Design review of a nanobody against a bacterial anti-sigma factor antagonist

A threonine at the end of a helix marks this site on the bacterial anti-sigma factor antagonist, offering a backbone hydrogen bond amid a patch of leucines and isoleucines. Every structure and binding effect described here is computed, not measured.

Target sequence: MKISEKRITDVVVLNLEGSLMGGPEAVSLNETVNRYLDEKSLKLVLNLQSVERVNSSGLGILIKALTTFKTNGGILKLANVNPNVKNLLVITKLNTILDSYDSVEAAVKSF

Starting nanobody: EVQLVESGGGLVQPGGSLRLSCAASGFLSSNSVIGWFRQAPGQEREFVAWILLSSDTEFYSDSAKGRFTISRDNAKNTVYLQMNSLKPEDTGVYFCAKLKVRGALRSGFDSWGQGTQVTVSS

Folding the sequences together gives this model.
Amino acid sequence: MKISEKRITDVVVLNLEGSLMGGPEAVSLNETVNRYLDEKSLKLVLNLQSVERVNSSGLGILIKALTTFKTNGGILKLANVNPNVKNLLVITKLNTILDSYDSVEAAVKSF
Amino acid sequence: EVQLVESGGGLVQPGGSLRLSCAASGFLSSNSVIGWFRQAPGQEREFVAWILLSSDTEFYSDSAKGRFTISRDNAKNTVYLQMNSLKPEDTGVYFCAKLKVRGALRSGFDSWGQGTQVTVSS
């Protein structure tokens, strides 16, 4: 999985590409989230436009990132969640704690 | 292929406690999500809680939060639902199920057991 960063005002946008299936991408995302918290970059958007697949372990990665950010005063939002991933968030009820938006622009404006 | 069997239901007075068991006969991968659901007569199946086995991440419905605890015993291949402070509204058949993640909007909980009846009445 590839991670690239873009900043829009005081919001960090992480563009994720590939699959959220557990394994090495969990370490990469966790390290990146902690770096942002150390820098006091407390507004984060995960752009999932290029995330093709998420399994159960990938949900764990998202929950851990959210929990880590929230407990340190940050706010994490999702953008461009494809229909398969959106369905997965709904059936697991994670849509009740993970705010998602149809675009990165919408997510950034919601801060 | 996994088969799930619920047990531990019964008749209990309001305020009482029950511990439900969801025993798996077969392989449960570490990335499995096991959920508890309930169904009252004439109603649709309602989410109660789930657990992700790889990290023991737990998630609860609003009605369960603070009263119910989901847990697991890896050695016995079993997931538990500890239910405390039971109310008549908790009456129903309780099912456990495993999340199947599939493409094309076909993801969902399946491998449903037969259910175990919980009745909360005075």

Numbering is sequential along each chain and follows no antibody scheme. In the starting model, binder Trp50 hydrogen-bonds to the backbone of that threonine, Thr92, and lies against target Ile63, Thr92 and Leu94. The binder's CDR1 loop meets target Ser56, while CDR3 runs along the surface from target Pro83 to Ile91. Each variant is compared with its parent, the best design up to that point.

1. The V101L, A104G variant is set against the parent, and its predicted binding is inferior. In the parent's CDR3, Val101 rests on target Asn55 and Leu88, and the Ala104 backbone hydrogen-bonds to target Asn84. The variant has no reliable pose. Leucine may crowd the site or glycine may loosen the loop.

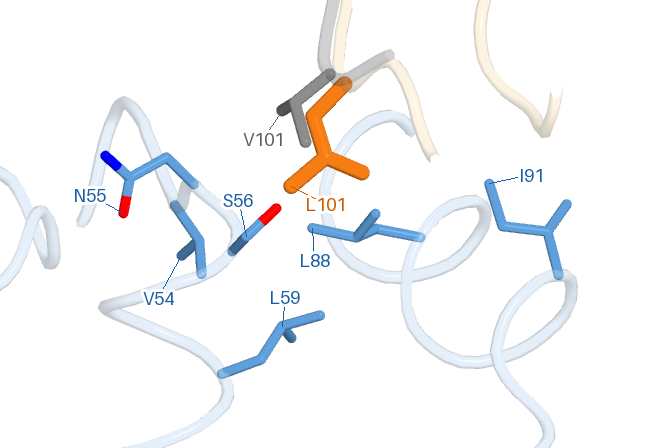
V101L is overlaid on the parent's pose, with the old side chain gray, the new one orange and target residues, including Asn55 and Leu88, blue. Only one of the repeated predictions is pictured each time, with dashes for its possible hydrogen bonds; only those that persist from model to model count as bonds in the text.

2. With N31I, binding is expected to decrease sharply. Binder Asn31, in CDR1, hydrogen-bonds through its backbone to target Ser56, and the mutant cannot be placed with confidence. Isoleucine has the same backbone groups, so the likelier problem is a bulky nonpolar side chain at a polar edge of the site.

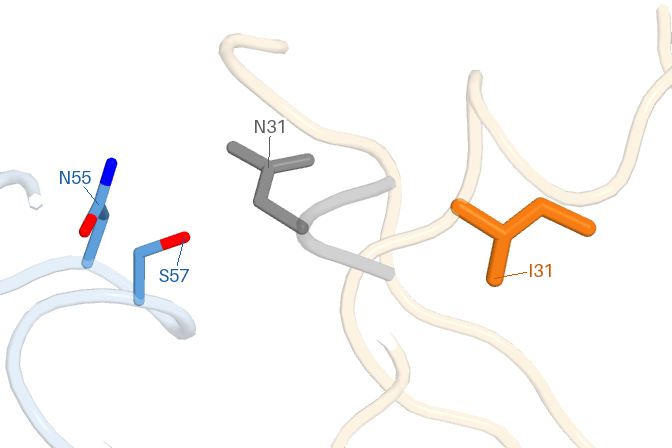
N31I is overlaid on the parent's pose beside target Asn55 and Ser57.

3. Relative to the parent, F59Y with A104G is predicted to bind far worse. Binder Phe59, in CDR2, covers target Lys93, Leu94 and Ile97, while binder Ala104 bonds to target Asn84. No dependable pose emerges. Either a hydroxyl on a largely nonpolar patch or a more flexible CDR3 could be responsible.

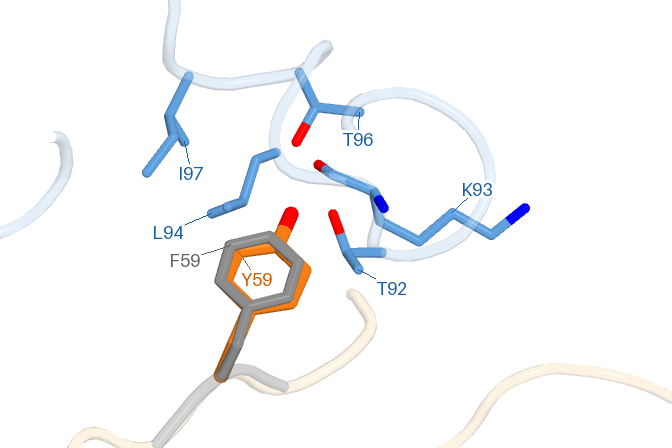
F59Y is overlaid on the parent's pose near target Lys93, Leu94 and Ile97.

4. N31T with L105Y leaves predicted binding about where it was. Binder Thr31 loses the backbone bond to target Ser56 and only grazes Ser56 and Ser57. In CDR3, Tyr105 keeps leucine's contact with target Pro83 and its backbone bond to Asn84. The mutations may both be neutral, or they may cancel. Neither is carried forward here.

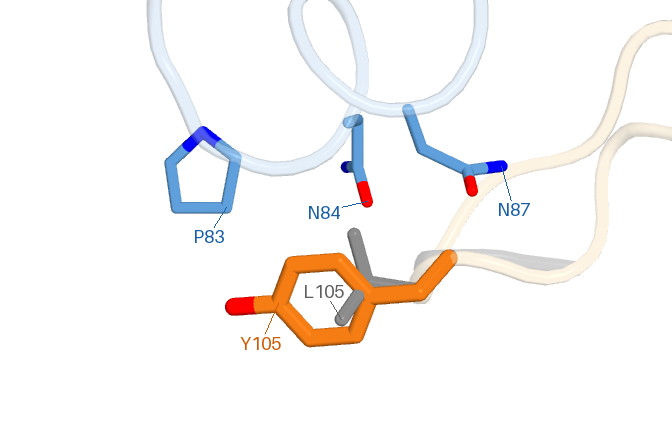
L105Y is shown with target Pro83, Asn84 and Asn87.

5. In silico, the affinity of the V33I, L105Y variant improves over the parent. In CDR1, Ile33 sits against target Ser56 as valine does, and binder Tyr105 again preserves the contacts with target Pro83 and Asn84. These unchanged partners do not explain the gain, though isoleucine may fill the space more fully. This variant becomes the parent.

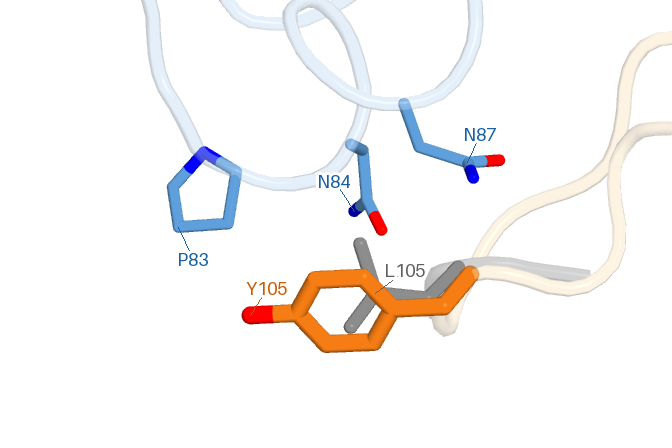
L105Y appears beside target Pro83, Asn84 and Asn87.

6. For V101L with G108A, the takeaway is that modelled binding deteriorates badly. Binder Val101 contacts target Asn55 and Leu88, and Gly108, also in CDR3, brushes target Ile91. The variant's placement is uncertain. Both mutations add bulk, which the loop may have little room for.

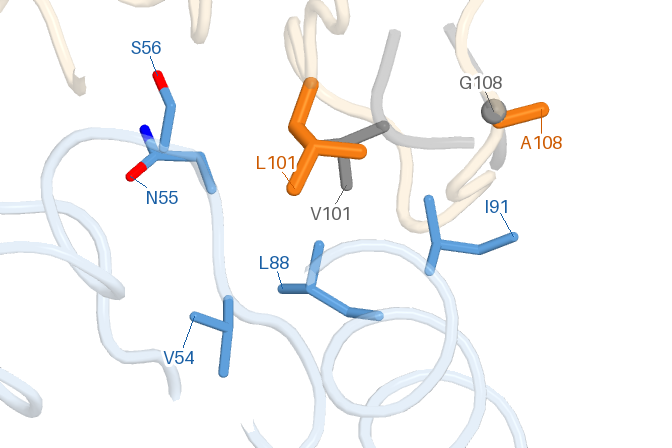
V101L and G108A are shown with target Asn55, Leu88 and Ile91.

7. The Y105G, S107R variant is compared with the parent, and its computed binding is far inferior. In the parent, Tyr105 engages target Pro83 and Asn84, while Ser107 skims target Asn87, Leu88 and Ile91. The variant lacks a trustworthy pose. Removing a ring and adding a long, charged side chain nearby may unsettle CDR3.

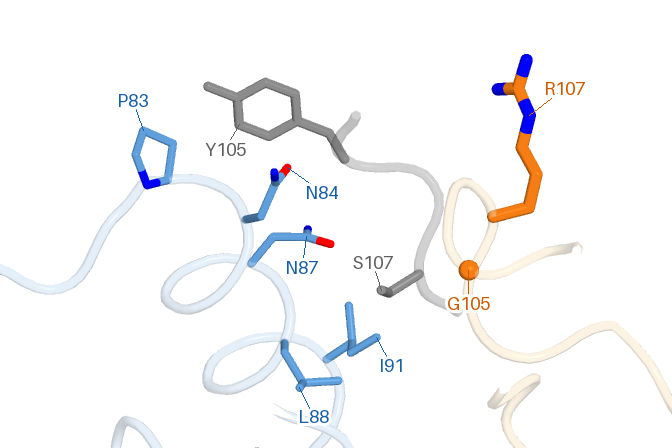
Y105G and S107R are overlaid on the parent's pose near target Pro83, Asn84 and Asn87.

8. With S54E, binding is expected to increase. In CDR2, Ser54 hardly reaches target Ser57, whereas Glu54 lies against it and forms a hydrogen bond. The longer side chain probably brings a good acceptor within range of the target serine. The mutation is carried forward.

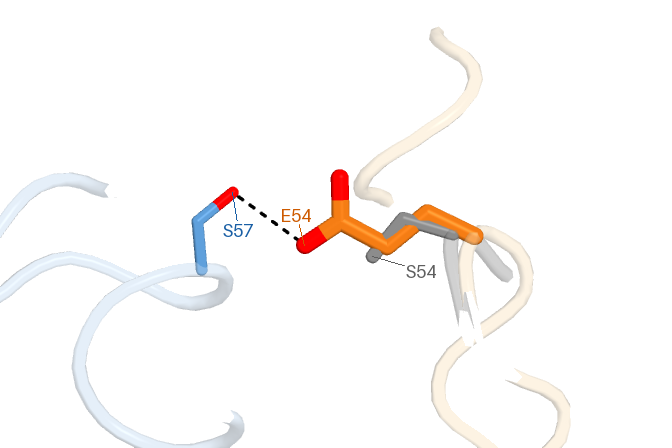
S54E is shown with target Ser57.

9. Relative to the parent, G103N with Y105S is predicted to bind better. Binder Gly103 only grazes target Asn84, but Asn103 makes a backbone hydrogen bond to it and leans on target Arg53. Binder Ser105 gives up tyrosine's packing on target Pro83 and Asn84, along with its backbone bond. Meanwhile, target Asn87 gains packing from binder Arg106 and a bond from the Ser107 backbone. CDR3 appears to resettle, although neither mutation can be credited alone. Both are kept.

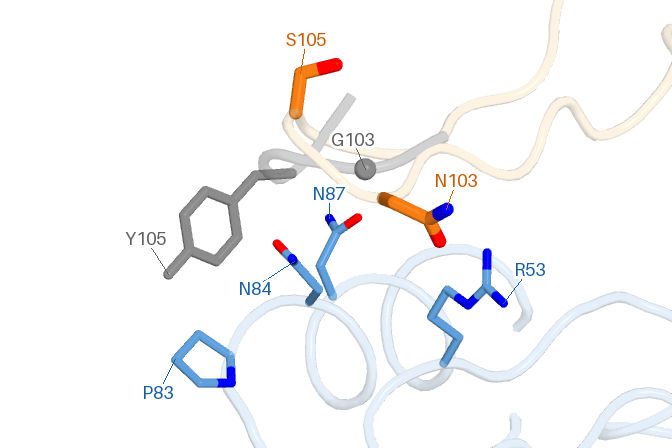
G103N and Y105S are shown with target Arg53, Pro83, Asn84 and Asn87.

10. In silico, the affinity of the I33L, N103H variant declines steeply. Binder residue 33 shifts from target Ser56 to Thr92, and binder His103 stays on target Arg53 but loses the bond to Asn84. New contacts form elsewhere with target Ser56 and Asn84, yet binder Asn31, Leu99 and Arg106 release target Ser57, Leu88 and Asn87, respectively. The new shapes seem to disturb the wider fit.

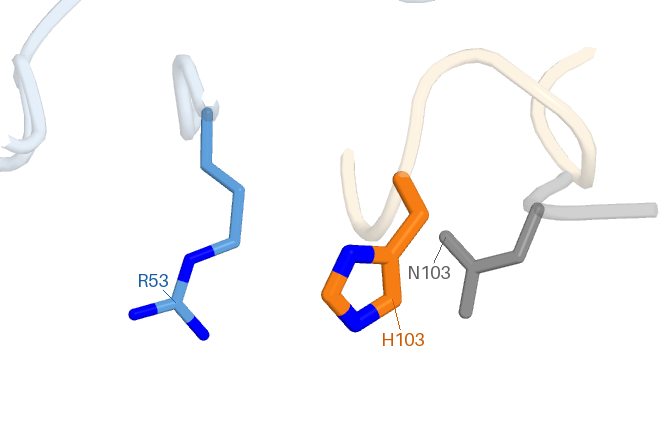
N103H is shown beside target Arg53, with the parent overlaid on the variant's pose.

11. For I33V with F59Y, the takeaway is a large drop in predicted binding. Binder Val33 scarcely meets target Ser56, and binder Tyr59 keeps target Leu94 and Ile97 but leaves Lys93. Binder Asn31 also loses its bond to target Ser57, and Val101 parts from target Asn55. The shorter side chain may leave CDR1 less well supported.

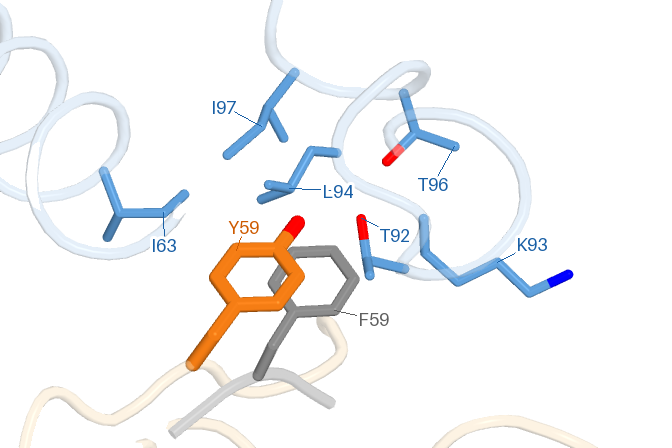
F59Y is shown with target Lys93, Leu94, Thr96 and Ile97.

12. The E54L, T57W variant is set against the parent, and its modelled binding is much poorer. Binder Leu54 cannot make glutamate's hydrogen bond and retains only slight contact with target Ser57. Binder Trp57 rests on target Ile63 as threonine does, adding bulk without a new partner. The lost bond plausibly contributes, and the large ring may too.

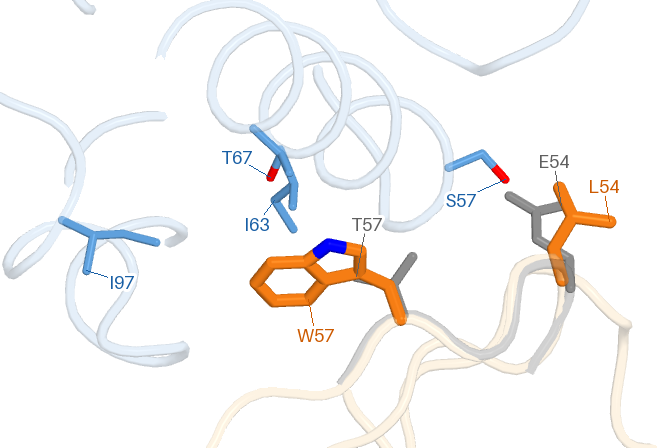
E54L and T57W are shown with target Ser57, Ile63, Thr67 and Ile97.

13. With V101L alone, binding is expected to decrease. Binder Leu101 still contacts target Asn55 and Leu88, and the binder's Ala104 backbone gains a bond to target Asn84. However, binder Leu99 comes away from target Leu88 and Thr92, and Asn103 from target Arg53. Leucine seems to displace its neighbors, which would also fit variants 1 and 6.

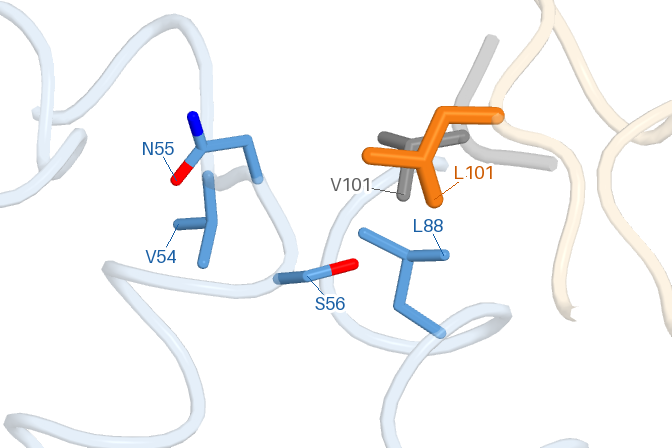
V101L is shown with target Val54, Asn55, Ser56 and Leu88.

14. Relative to the parent, I33Y with L99T is predicted to bind far worse. Binder Ile33 meets target Ser56, and Leu99, in CDR3, covers target Leu88, Ile91 and Thr92. The variant yields no convincing pose. Tyrosine may be too large at its position, and threonine too short and polar for the hydrophobic patch.

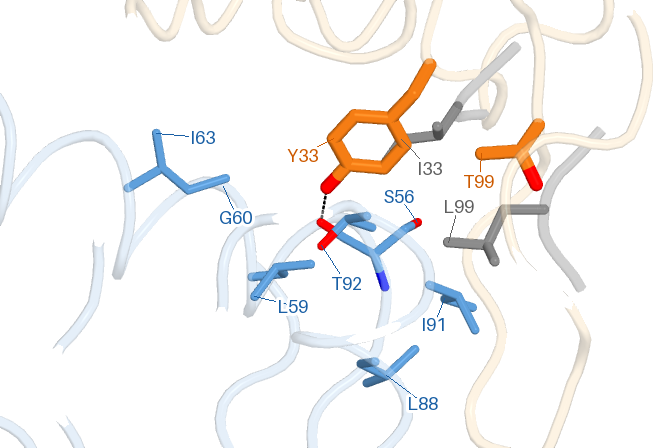
I33Y and L99T are shown with target Ser56, Leu88, Ile91 and Thr92.

15. E54P with S107R pushes computed binding sharply downward. Binder Pro54 loses the hydrogen bond to target Ser57, just brushing it and Ser56. Binder Arg107 loses serine's backbone bond to target Asn87 and finds no stable partner. CDR1 rearranges its contacts, and binder Leu99 leaves target Leu88. Losing polar anchors in both CDR2 and CDR3 is a plausible cause.

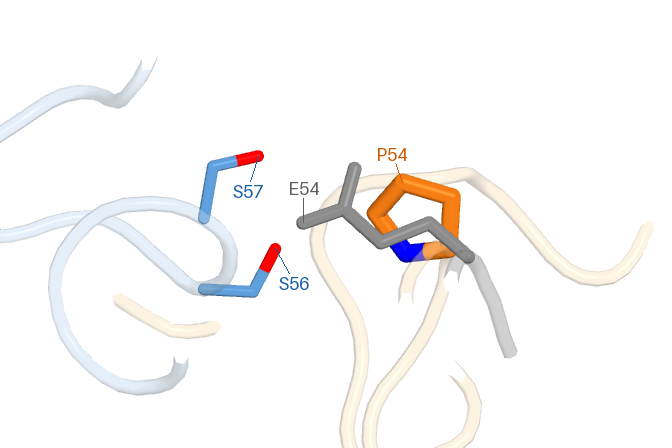
E54P is shown with target Ser56 and Ser57.

16. In silico, the affinity of the L52F, N103G variant falls far below the parent's. Binder Leu52, in CDR2, lies against target Ser56, while binder Asn103 engages target Arg53 and Asn84. The new pose is too uncertain to interpret. Phenylalanine may crowd the target helix, and glycine has no side chain to offer Arg53.

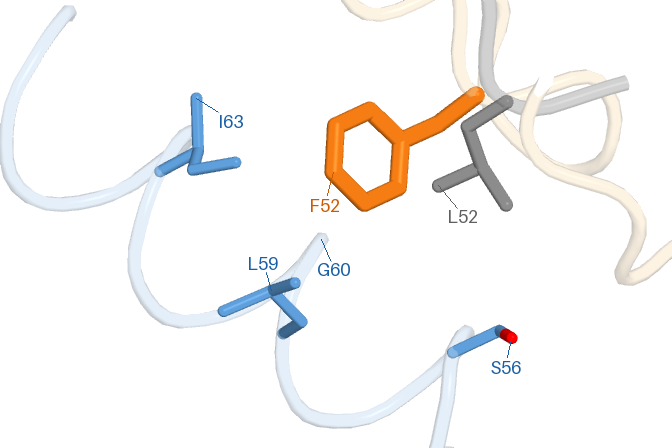
L52F is shown with target Ser56, Leu59, Gly60 and Ile63.

17. For F59Y alone, the takeaway is that predicted binding deteriorates. Binder Tyr59 keeps the packing on target Lys93, Leu94 and Ile97 and adds hydrogen bonds to Thr96 and the Lys93 backbone. These contacts do not explain the loss, though the bonds may not repay the cost of stripping water from the hydroxyl. Variant 11 fares worse still from the same parent, suggesting that I33V carries its own penalty.

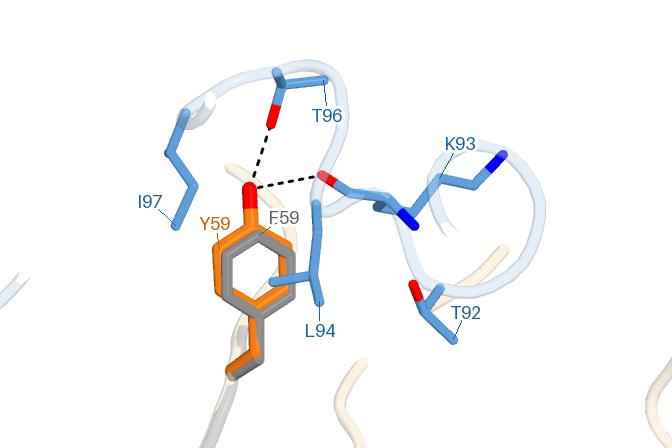
F59Y appears among target Lys93, Leu94, Thr96 and Ile97.

18. The I33Q, S107Y variant is compared with the parent, and its predicted binding is far inferior. The parent's Ile33 sits on target Ser56, and its Ser107 backbone bonds to target Asn87. The variant cannot be positioned reliably. Glutamine may bury a polar group, while tyrosine may not fit where serine does.

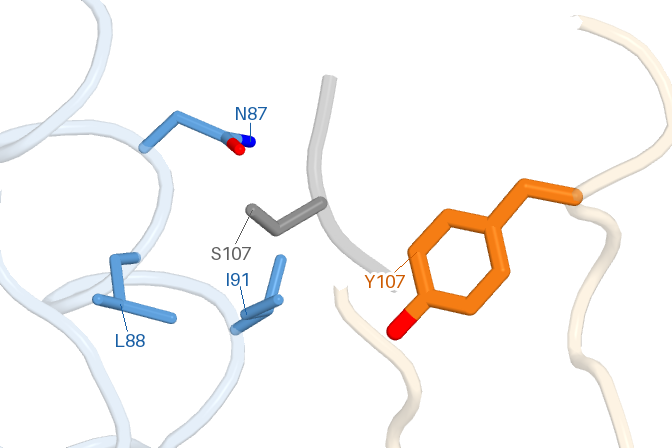
S107Y is overlaid on the parent's pose near target Asn87, Leu88 and Ile91.

19. With E54L and S105G, binding is expected to decrease greatly. Binder Leu54 again forfeits the bond to target Ser57. Binder Gly105, like serine, hardly contacts target Asn84, and binder Leu99 slips off target Thr92. The missing bond fits the other replacements of Glu54, although a looser CDR3 may add to the loss.

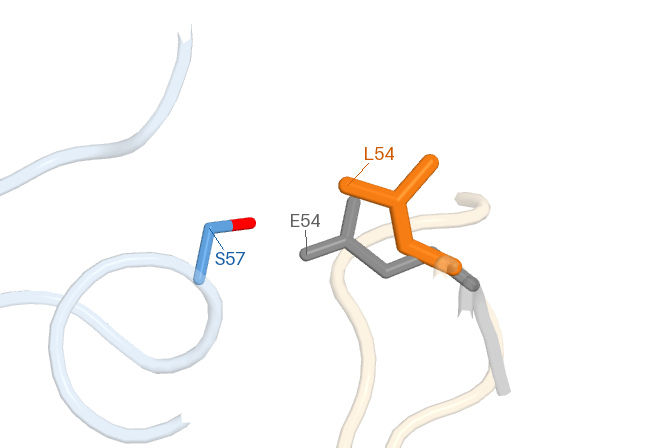
E54L is shown with target Ser57.

The best design is variant 9, which is predicted to bind far better than the start and has a confidently modelled interface. It differs from the start by V33I, S54E, G103N and L105S.

Final nanobody: EVQLVESGGGLVQPGGSLRLSCAASGFLSSNSIIGWFRQAPGQEREFVAWILLESDTEFYSDSAKGRFTISRDNAKNTVYLQMNSLKPEDTGVYFCAKLKVRNASRSGFDSWGQGTQVTVSS

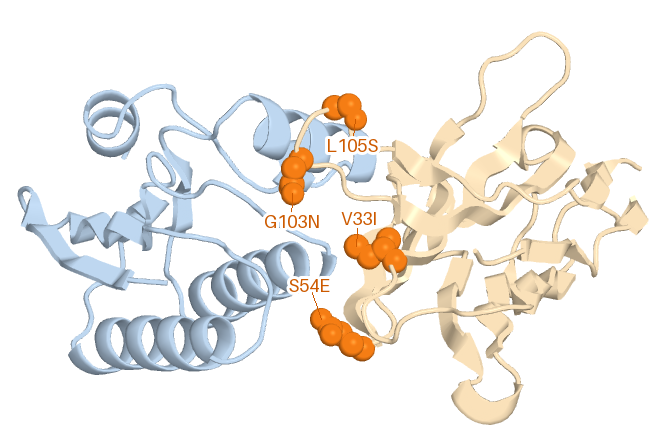
The final complex is shown with the target pale blue, the binder pale orange and the side chains that differ from the start as orange spheres.

The predictions favor a closely fitted hydrophobic center with polar contacts at its edges. At the center, binder Trp50, Phe59, Leu99 and Val101 cover target Ile63, Leu88, Ile91, Thr92, Leu94 and Ile97. Single mutations favor phenylalanine over tyrosine at binder position 59 and valine over leucine at 101. Binder Trp50 and framework Phe47, which rests on target Lys93, are never varied, so only their contacts speak for them.

Around target Ser56 and Ser57, the favored binder has aliphatic Ile33 and Leu52, a small polar residue at 31, and Glu54 reaching out to hydrogen-bond. In CDR3, Asn103, Arg106 and the Ser107 backbone engage target Arg53, Asn84 and Asn87, an arrangement that needs no large side chain at binder position 105.

The predictions argue against isoleucine at binder position 31. With less certainty, because these mutations come in pairs, they also disfavor replacing Ile33, Glu54, Leu99 or Asn103, adding bulk at 52, 57 or 107, and introducing glycine anywhere from 103 to 105.